# Fitting an antibody to the delta subunit of formate dehydrogenase

A helical surface that mixes exposed hydrophobic side chains with basic and polar ones poses a chemical problem: a binder must cover the former without leaving the latter stripped of water and short of partners. The delta subunit of a bacterial formate dehydrogenase presented such a surface to an antibody Fv.

Target sequence: MRTQREQLLVMLNQIIDNNSYDRSPEQTADATATHLQKFWARSMKQQIIAYMDEDGSELCETGRLAVQKLQSI

Starting antibody: VH: QVQLVESGPALVKPTQTLTLTCSFSGFSLSPDDPIVSWIRQPPGKALEWLALIFDPRFKIYSSSLKTRLTISKDTSKSQVVLTMTNMDPVDTATYYCARILDDDDDGDNGFELWGRGTLVTVSS VL: QPVLTQPPSASGTPGQRVTISCSGSSSNFGLDYVSWYQQVPGTAPKLLIYGDNKRPSGVPDRFSGSKSATSASLAISGLQSEDEADYYCAALVRGLGDAWVFGGGTKLTVL

The two are predicted to dock like this:
Amino acid sequence: MRTQREQLLVMLNQIIDNNSYDRSPEQTADATATHLQKFWARSMKQQIIAYMDEDGSELCETGRLAVQKLQSI
Amino acid sequence: QVQLVESGPALVKPTQTLTLTCSFSGFSLSPDDPIVSWIRQPPGKALEWLALIFDPRFKIYSSSLKTRLTISKDTSKSQVVLTMTNMDPVDTATYYCARILDDDDDGDNGFELWGRGTLVTVSS
Amino acid sequence: QPVLTQPPSASGTPGQRVTISCSGSSSNFGLDYVSWYQQVPGTAPKLLIYGDNKRPSGVPDRFSGSKSATSASLAISGLQSEDEADYYCAALVRGLGDAWVFGGGTKLTVL
């Protein structure tokens, strides 16, 4: 059974994969953060930010960069 | 008053590249450019989403058509351009551009303002 | 590929309430916001509902939307003859790269 956190991580990683073509990790993180900002519900954004702040161990490097960029918006 | 107008050829031959332009009028400076999307509708069939663009760094394409589509924005001309390669008769449709309603940071978007559409027929 | 399934047709008489369903095939559908569009034949679509249940300015309150984990519903109360049109649901479907998907459309006939 997939937890809420696991569901968000799967979706985040799919967005990262979709934005990684012909881009650096920094560029991918920028595009991913913009996607989360514009298309994720506020509660989902709050949950992924909280996960990064509390543990974040299952965020890949690009994912951590994207969530950091989202938080600074 | 804000309007969107699609322009492009009414007739395209198979294998040719289609270029469509979405022009804005009533546009003024804002914090961000409008999020613009292209949607098509074959005669008598359902709407099909094609692509969207926020700014030059962020574009999303339909997965099934991704290899055939390019979207770009020219802010100096208040235009968004869609290019679709290798046209086929099944691509015959009315093509719309639409602005996404960006209410806030809650992700509850919708296509709030649509152009009138332009019919593109692909036939030899 | 994710699919939004709508009944191909619906009907009602003036003054009645009609509902149009929209079923999502994705396991993440409950997280997806749904929007609804009205298309009078020969015209561009018009946004009726966004964010599952919000109405943009100028849309009458007899149009309402609701959402569950597996389906969304558009309700039209006090049905009027000008409501005869095609109705589409749409969602930004999460998972497979986050693509907008439209339902197949429902032709509403006002008897």

All structures, and the effect of each mutant on binding, were computed rather than measured. Residues are numbered sequentially along each chain, not by an antibody convention.

In the starting model, target F39 lay among heavy-chain L52, F58, I60 and N109 and light-chain L92. Aspartates of CDR-H3 met the target's basic K38, R42 and K45, while CDR-L1 reached its N-terminal helix. Each mutant was compared with its parent, the best design at the time.

## CDR-H3 and the surroundings of target F39

The first mutant combined heavy-chain D105Y/D106Y with light-chain N28F. Heavy-chain D105 had made a backbone hydrogen bond to target K45, and heavy-chain D106 had held target R42 through packing, a salt bridge and a hydrogen bond to its backbone. Light-chain N28 had hydrogen-bonded to target Q7. Predicted binding was greatly reduced, and the complex could not be modelled reliably. Removing two negative charges beside a basic patch was a plausible cause, although the light-chain replacement may have contributed.

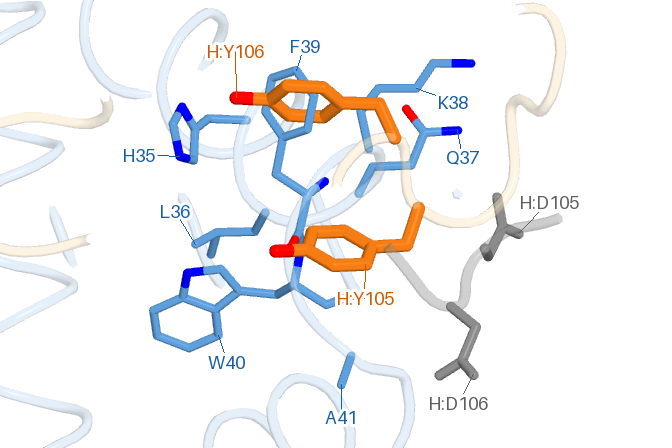
Heavy-chain D105Y/D106Y is overlaid on the parent's pose near target K38, F39 and W40, with old side chains gray, new ones orange and target residues blue. Only one of the repeated predictions is pictured each time, with dashes for its possible hydrogen bonds; the text counts only contacts that most of the models share.

Next, heavy-chain D106F replaced the same partner of target R42, and light-chain L92W enlarged a leucine that had rested against target F39. The pair was predicted to be strongly deleterious. No dependable binding geometry emerged; a lost salt bridge, crowding by the tryptophan, or both could have been responsible.

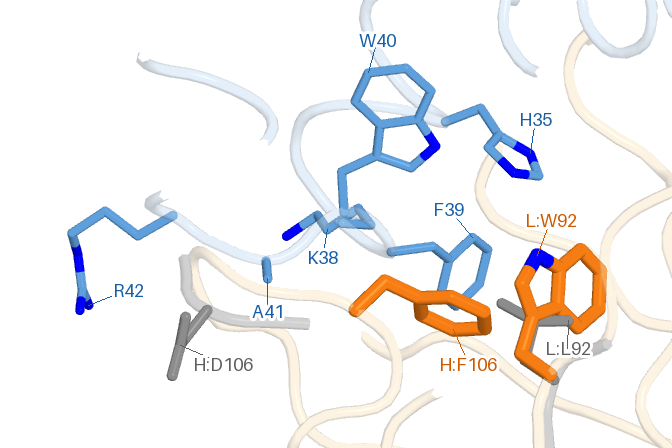
Heavy-chain D106F and light-chain L92W are overlaid on the parent's pose near target F39 and R42.

Heavy-chain F58Y/G107N altered a phenylalanine packed against target T34, H35 and F39 and a glycine that only grazed target K38, F39 and W40. Predicted binding was improved, and this mutant became the parent. The tyrosine kept the ring's contacts and added a hydrogen bond to target H35. The asparagine hydrogen-bonded to the backbone of target Q37, K38 and W40 and packed against K38 and F39. Nearby, heavy-chain D105 gained a salt bridge to target R42. Both replacements apparently supplied polar partners without sacrificing packing, although their shares could not be separated.

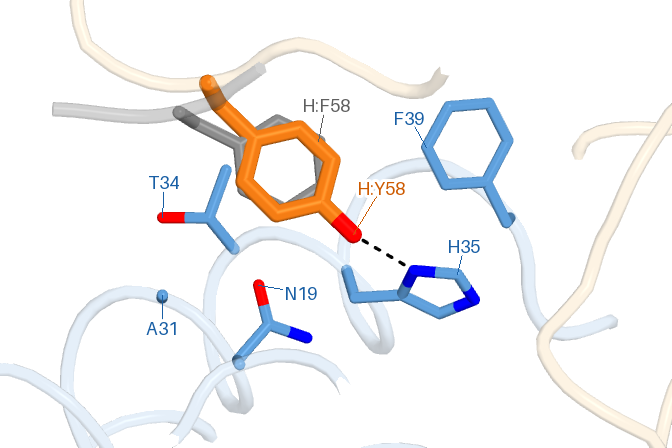
Heavy-chain F58Y is shown with target T34, H35 and F39.

## CDR-H2 and the approach to target K38

Heavy-chain F54Q was paired with light-chain L31Y. The phenylalanine had lain against target T34 and K38, and the leucine against target Q4 and M11. This combination was expected to reduce affinity sharply, and its placement on the target was uncertain. Glutamine may have been a poor substitute for a flat nonpolar ring, or tyrosine too bulky beside the N-terminal helix.

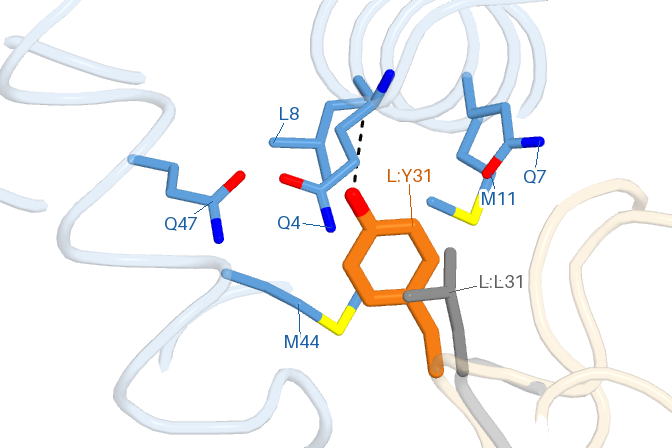
Light-chain L31Y is shown with target Q4, Q7 and M11.

Heavy-chain R57D/D102E came together with light-chain V93D. Of the old residues, only heavy-chain D102 had a persistent contact in the parent, a salt bridge to target K38. The set was predicted to be beneficial and was carried forward. None of the new residues contacted the target steadily, but heavy-chain I35 now touched target F39, and heavy-chain Y58 packed against and hydrogen-bonded to target N19. Local contacts did not explain the gain, which may have reflected loop adjustment or a more negative binder surface.

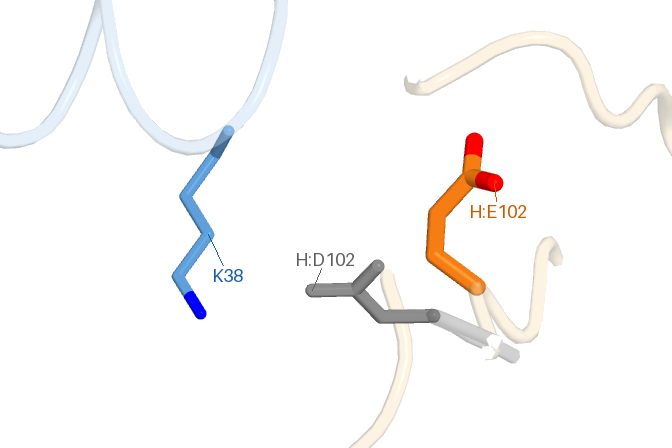
Heavy-chain D102E is shown with target K38.

In the new parent, heavy-chain F54 leaned on target K38, while heavy-chain P56 scarcely reached target T34. With heavy-chain F54D/P56H, predicted binding was much reduced. The aspartate made only glancing contact with target T34 and K38, as did the histidine with K38. This suggested that covering the lysine's hydrocarbon stem mattered more here than offering it an opposite charge, though losing the proline could also have loosened the loop.

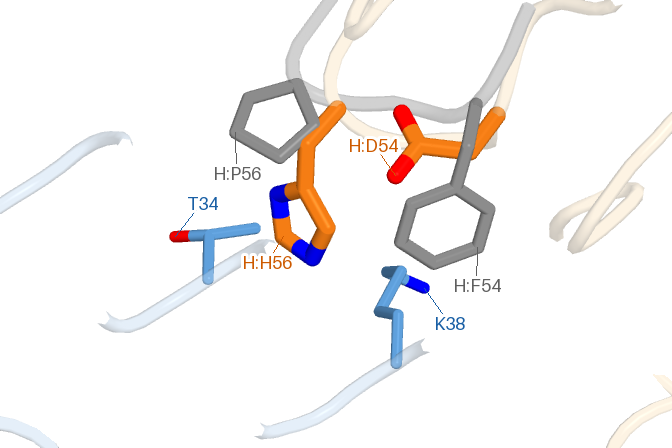
Heavy-chain F54D/P56H is shown with target T34 and K38.

## The basic patch around target R42

Heavy-chain D105K/D106F was combined with light-chain G95S. Both aspartates had contacted target R42, the first through a salt bridge, whereas the glycine had no lasting contact. A large reduction in affinity was predicted, with no trustworthy model of the complex. A lysine facing target R42 and K45 would probably have turned attraction into repulsion, compounding the loss of the neighbouring acid.

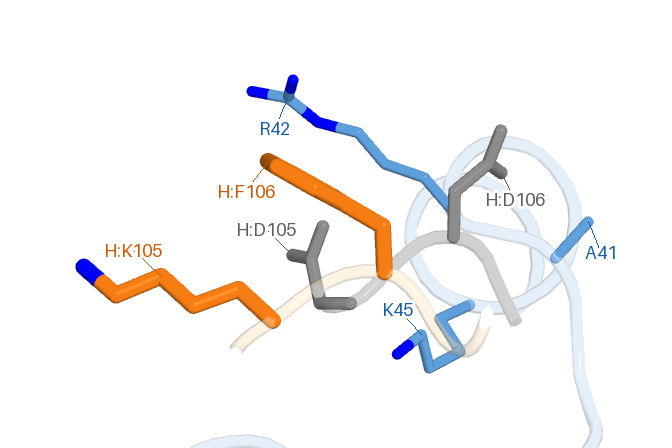
Heavy-chain D105K/D106F is shown with target A41, R42 and K45.

Heavy-chain F54I/D106V put branched aliphatic side chains in place of the ring on target K38 and the aspartate on target R42. It was predicted to be highly deleterious, and no convincing pose was found. Hydrophobicity alone seemed unable to replace the ring's shape, the aspartate's polarity, or both.

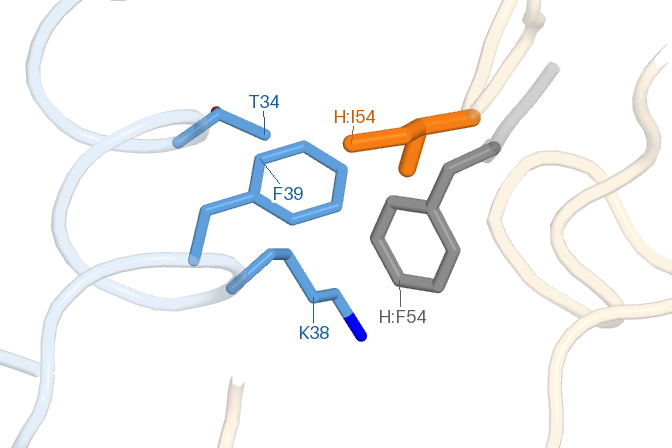
Heavy-chain F54I is shown with target T34, K38 and F39.

## The light-chain loops and their neighbours

Light-chain L31T/D98T changed the leucine that touched target Q4 and M11 and an aspartate that packed against and hydrogen-bonded to target H35. Predicted binding was greatly reduced. Light-chain T31 only brushed the leucine's partners, T98 of the same chain had no steady contact, and heavy-chain Y58 lost its hydrogen bond to target N19. The threonines apparently gave up existing interactions without establishing their own.

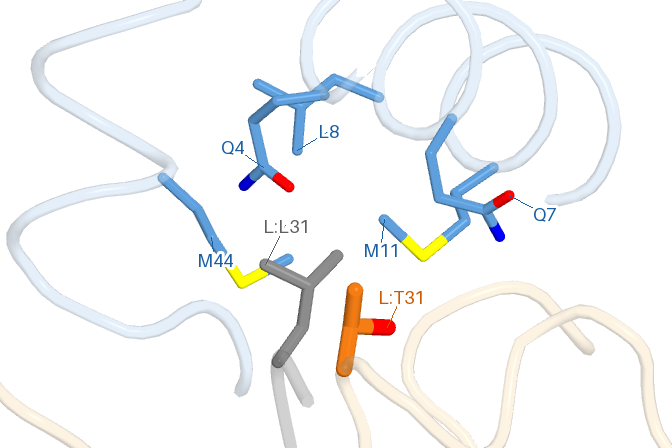
Light-chain L31T is shown with target Q4 and M11.

Heavy-chain D105E lengthened the acid that engaged target R42 and K45, while light-chain Y33R replaced a ring resting on target A41. The mutant was expected to reduce affinity. The glutamate hardly reached target R42, the arginine found no stable partner, and heavy-chain D106 lost its hold on R42. A new salt bridge from heavy-chain E102 to target K38 did not compensate. Side-chain length may therefore have mattered as well as charge, although the added arginine could itself have disturbed this basic region.

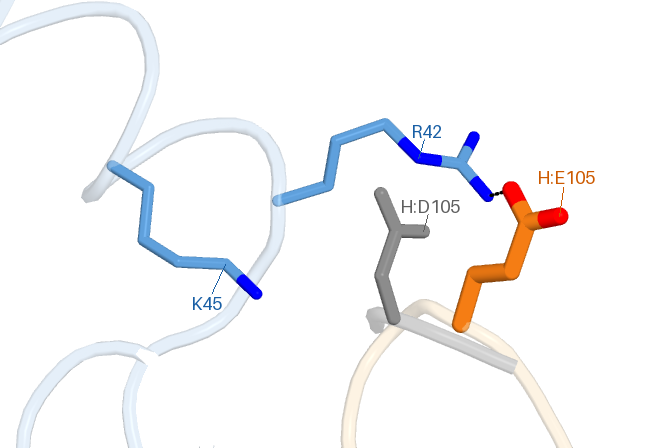
Heavy-chain D105E is shown with target R42 and K45.

Light-chain R94S/G97N replaced an arginine that packed against target M11 and M44 and hydrogen-bonded to the backbone of target F39, along with a glycine that skimmed target N18. The pair was predicted to be strongly deleterious. The asparagine bonded to target W40 and the backbone of M11 and packed against M11 and I15, but the serine kept little contact. The antibody shifted, and heavy-chain I35 and Y58 came off target F39. The new contacts probably could not repay this disruption at the centre of the site.

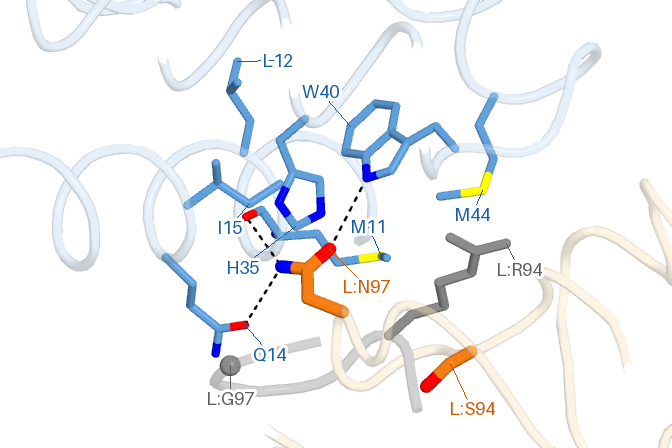
Light-chain R94S/G97N is shown with target M11, I15, W40 and M44.

Light-chain L31D/L96S exchanged two leucines, the first lying against target Q4 and M11 and the second against target Q14. It was expected to enhance affinity and became the parent. The aspartate hydrogen-bonded to target Q4, while the serine largely withdrew from Q14. Light-chain G95 and G97 gained backbone hydrogen bonds to target Q14, and light-chain S27 bonded to target Q7. Smaller polar residues may have let both loops settle against this glutamine-rich helix.

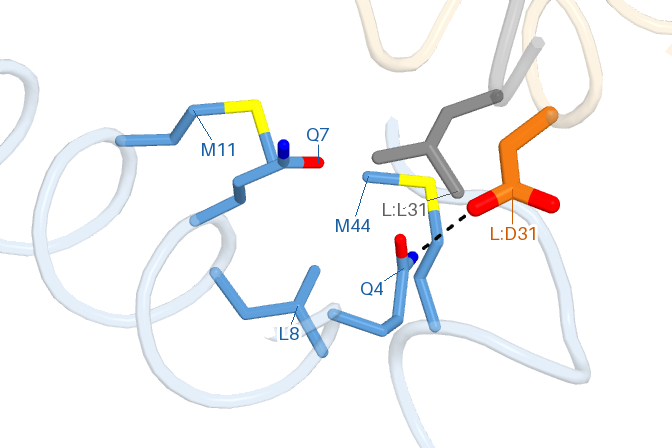
Light-chain L31D is shown with target Q4, Q7 and M11.

## The surface from target H35 to K45

Heavy-chain F54L/D105E and light-chain D98N were introduced together. The phenylalanine had covered target T34, K38 and F39, and heavy-chain D105 had engaged target R42 and K45. Light-chain D98 had hydrogen-bonded to target H35 and W40. Predicted binding was severely reduced, and the antibody could not be placed with confidence. Each replacement was conservative, suggesting that ring shape, acid length or charge was closely constrained at one or more of these positions.

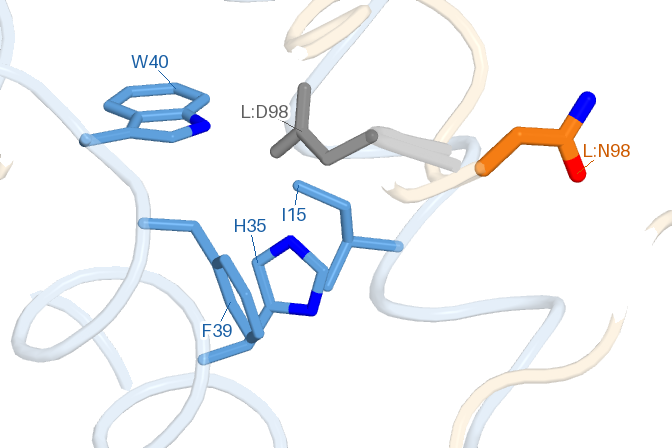
Light-chain D98N is overlaid on the parent's pose near target H35, F39 and W40.

Heavy-chain Y58F/D105W changed the tyrosine hydrogen-bonded to target N19 and H35 and the aspartate paired with target R42. It was expected to reduce affinity substantially. The phenylalanine still packed against target H35 and F39 but made neither hydrogen bond. The tryptophan spread over target R42, K45 and L70 with no salt bridge. Broader nonpolar contact appeared to be a poor exchange for these polar interactions.

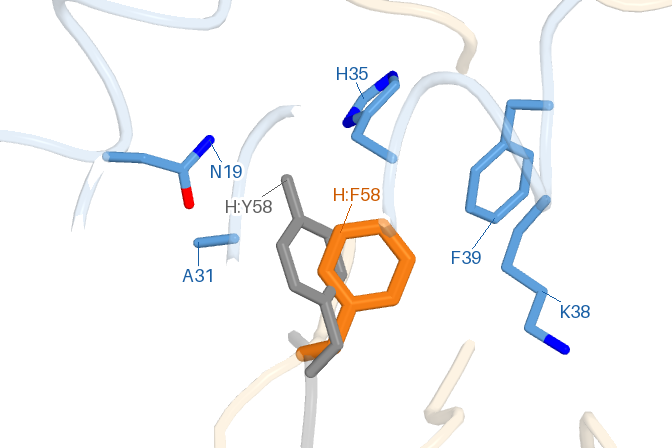
Heavy-chain Y58F is shown with target N19, H35 and F39.

Heavy-chain D33W/N107Q was joined by light-chain D98M. In the parent, heavy-chain D33 formed a salt bridge and a backbone hydrogen bond with target K38, heavy-chain N107 bonded to the target backbone at Q37, K38 and W40, and light-chain D98 bonded to target H35 and W40. The set was predicted to be highly deleterious. Without a reliable structure the cause remained uncertain, but three sets of polar contacts had been put at risk at once.

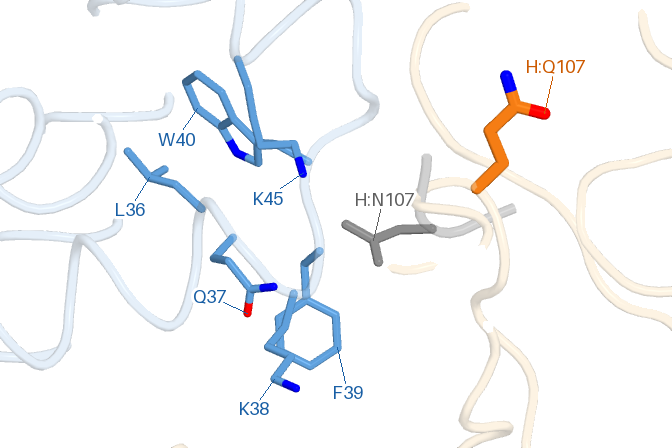
Heavy-chain N107Q is shown with target Q37, K38 and W40.

## CDR-H2 against target F39

Heavy-chain F54P/I60L altered two residues bordering target F39, the first of which also touched target T34 and K38. Predicted binding was greatly reduced. Both new residues still reached target F39, but heavy-chain I35 lost its packing against target K38 and F39, and heavy-chain Y58 its packing against target N19. Despite some new contacts nearby, the changed shapes may have loosened the surrounding fit.

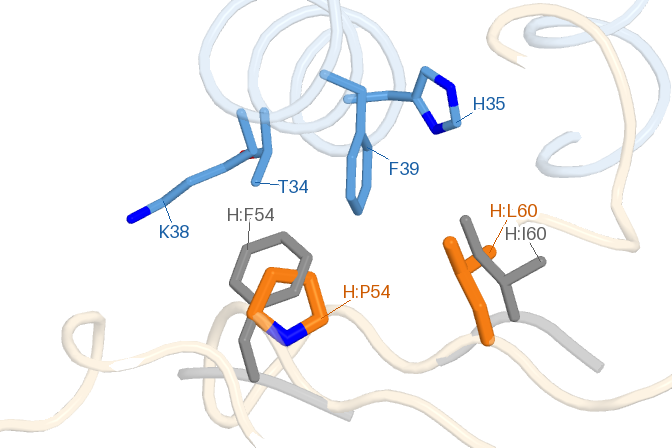
Heavy-chain F54P/I60L is shown with target T34, K38 and F39.

Heavy-chain Y58K/I60L replaced the same isoleucine beside target F39, together with the tyrosine that contacted target N19, A31, H35 and F39. The mutant was predicted to be strongly deleterious and gave no well-defined complex. A flexible lysine probably could not reproduce the tyrosine's packing and hydrogen bonding, though the leucine, common to this mutant and the previous one, may also have been costly.

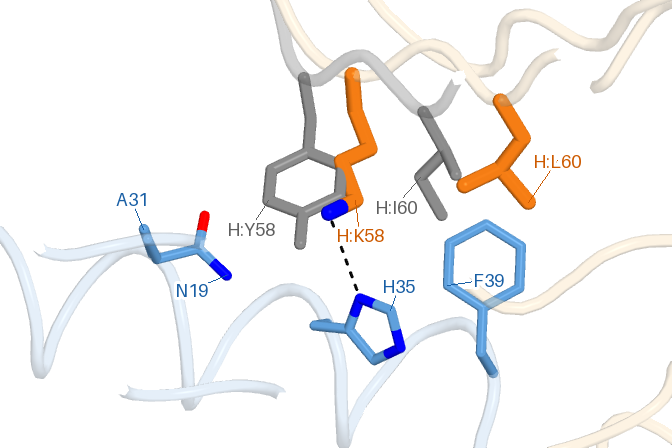
Heavy-chain Y58K/I60L is shown with target N19, A31, H35 and F39.

## The interface as a whole

The best design carried heavy-chain R57D/F58Y/D102E/G107N and light-chain L31D/V93D/L96S. Its predicted binding was greatly improved over that of the starting antibody, and its interface was modelled with confidence.

Final antibody: VH: QVQLVESGPALVKPTQTLTLTCSFSGFSLSPDDPIVSWIRQPPGKALEWLALIFDPDYKIYSSSLKTRLTISKDTSKSQVVLTMTNMDPVDTATYYCARILEDDDDNDNGFELWGRGTLVTVSS VL: QPVLTQPPSASGTPGQRVTISCSGSSSNFGDDYVSWYQQVPGTAPKLLIYGDNKRPSGVPDRFSGSKSATSASLAISGLQSEDEADYYCAALDRGSGDAWVFGGGTKLTVL

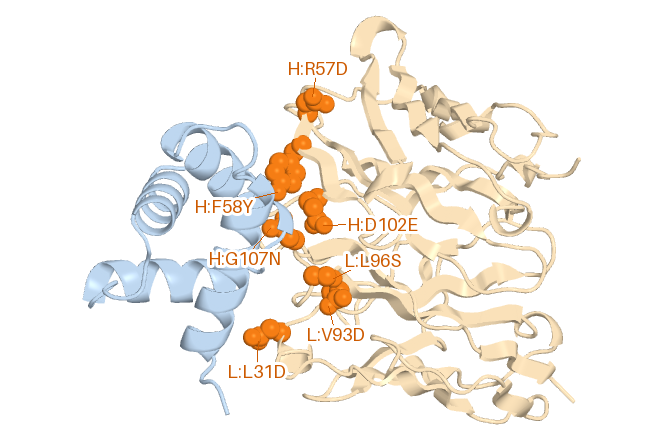
The final complex is shown with the target pale blue, the binder pale orange and the side chains that differ from the start as orange spheres.

Because replacements always came in groups, the preferences of individual positions remained inferences. The predictions favored enclosing target F39 with aliphatic side chains at heavy-chain I35, L52 and I60 and light-chain L92, and with aromatic rings at heavy-chain F54 and Y58. Around this core they favored well-placed polar groups: heavy-chain Y58 for target N19 and H35, light-chain D98 for target H35 and W40, and heavy-chain N107 and light-chain R94 for the target backbone. Aspartates at heavy-chain 33, 105 and 106 suited target K38 and R42, while light-chain D31 with S96 suited the glutamines of the N-terminal helix.

The predictions disfavored hydrophobic or basic replacements for the CDR-H3 aspartates facing target R42, loss of either CDR-H2 ring, and removal of light-chain R94 or D98. Overall, they favored keeping the packing around target F39 intact and adding hydrogen bonds around it with side chains that fit the available space.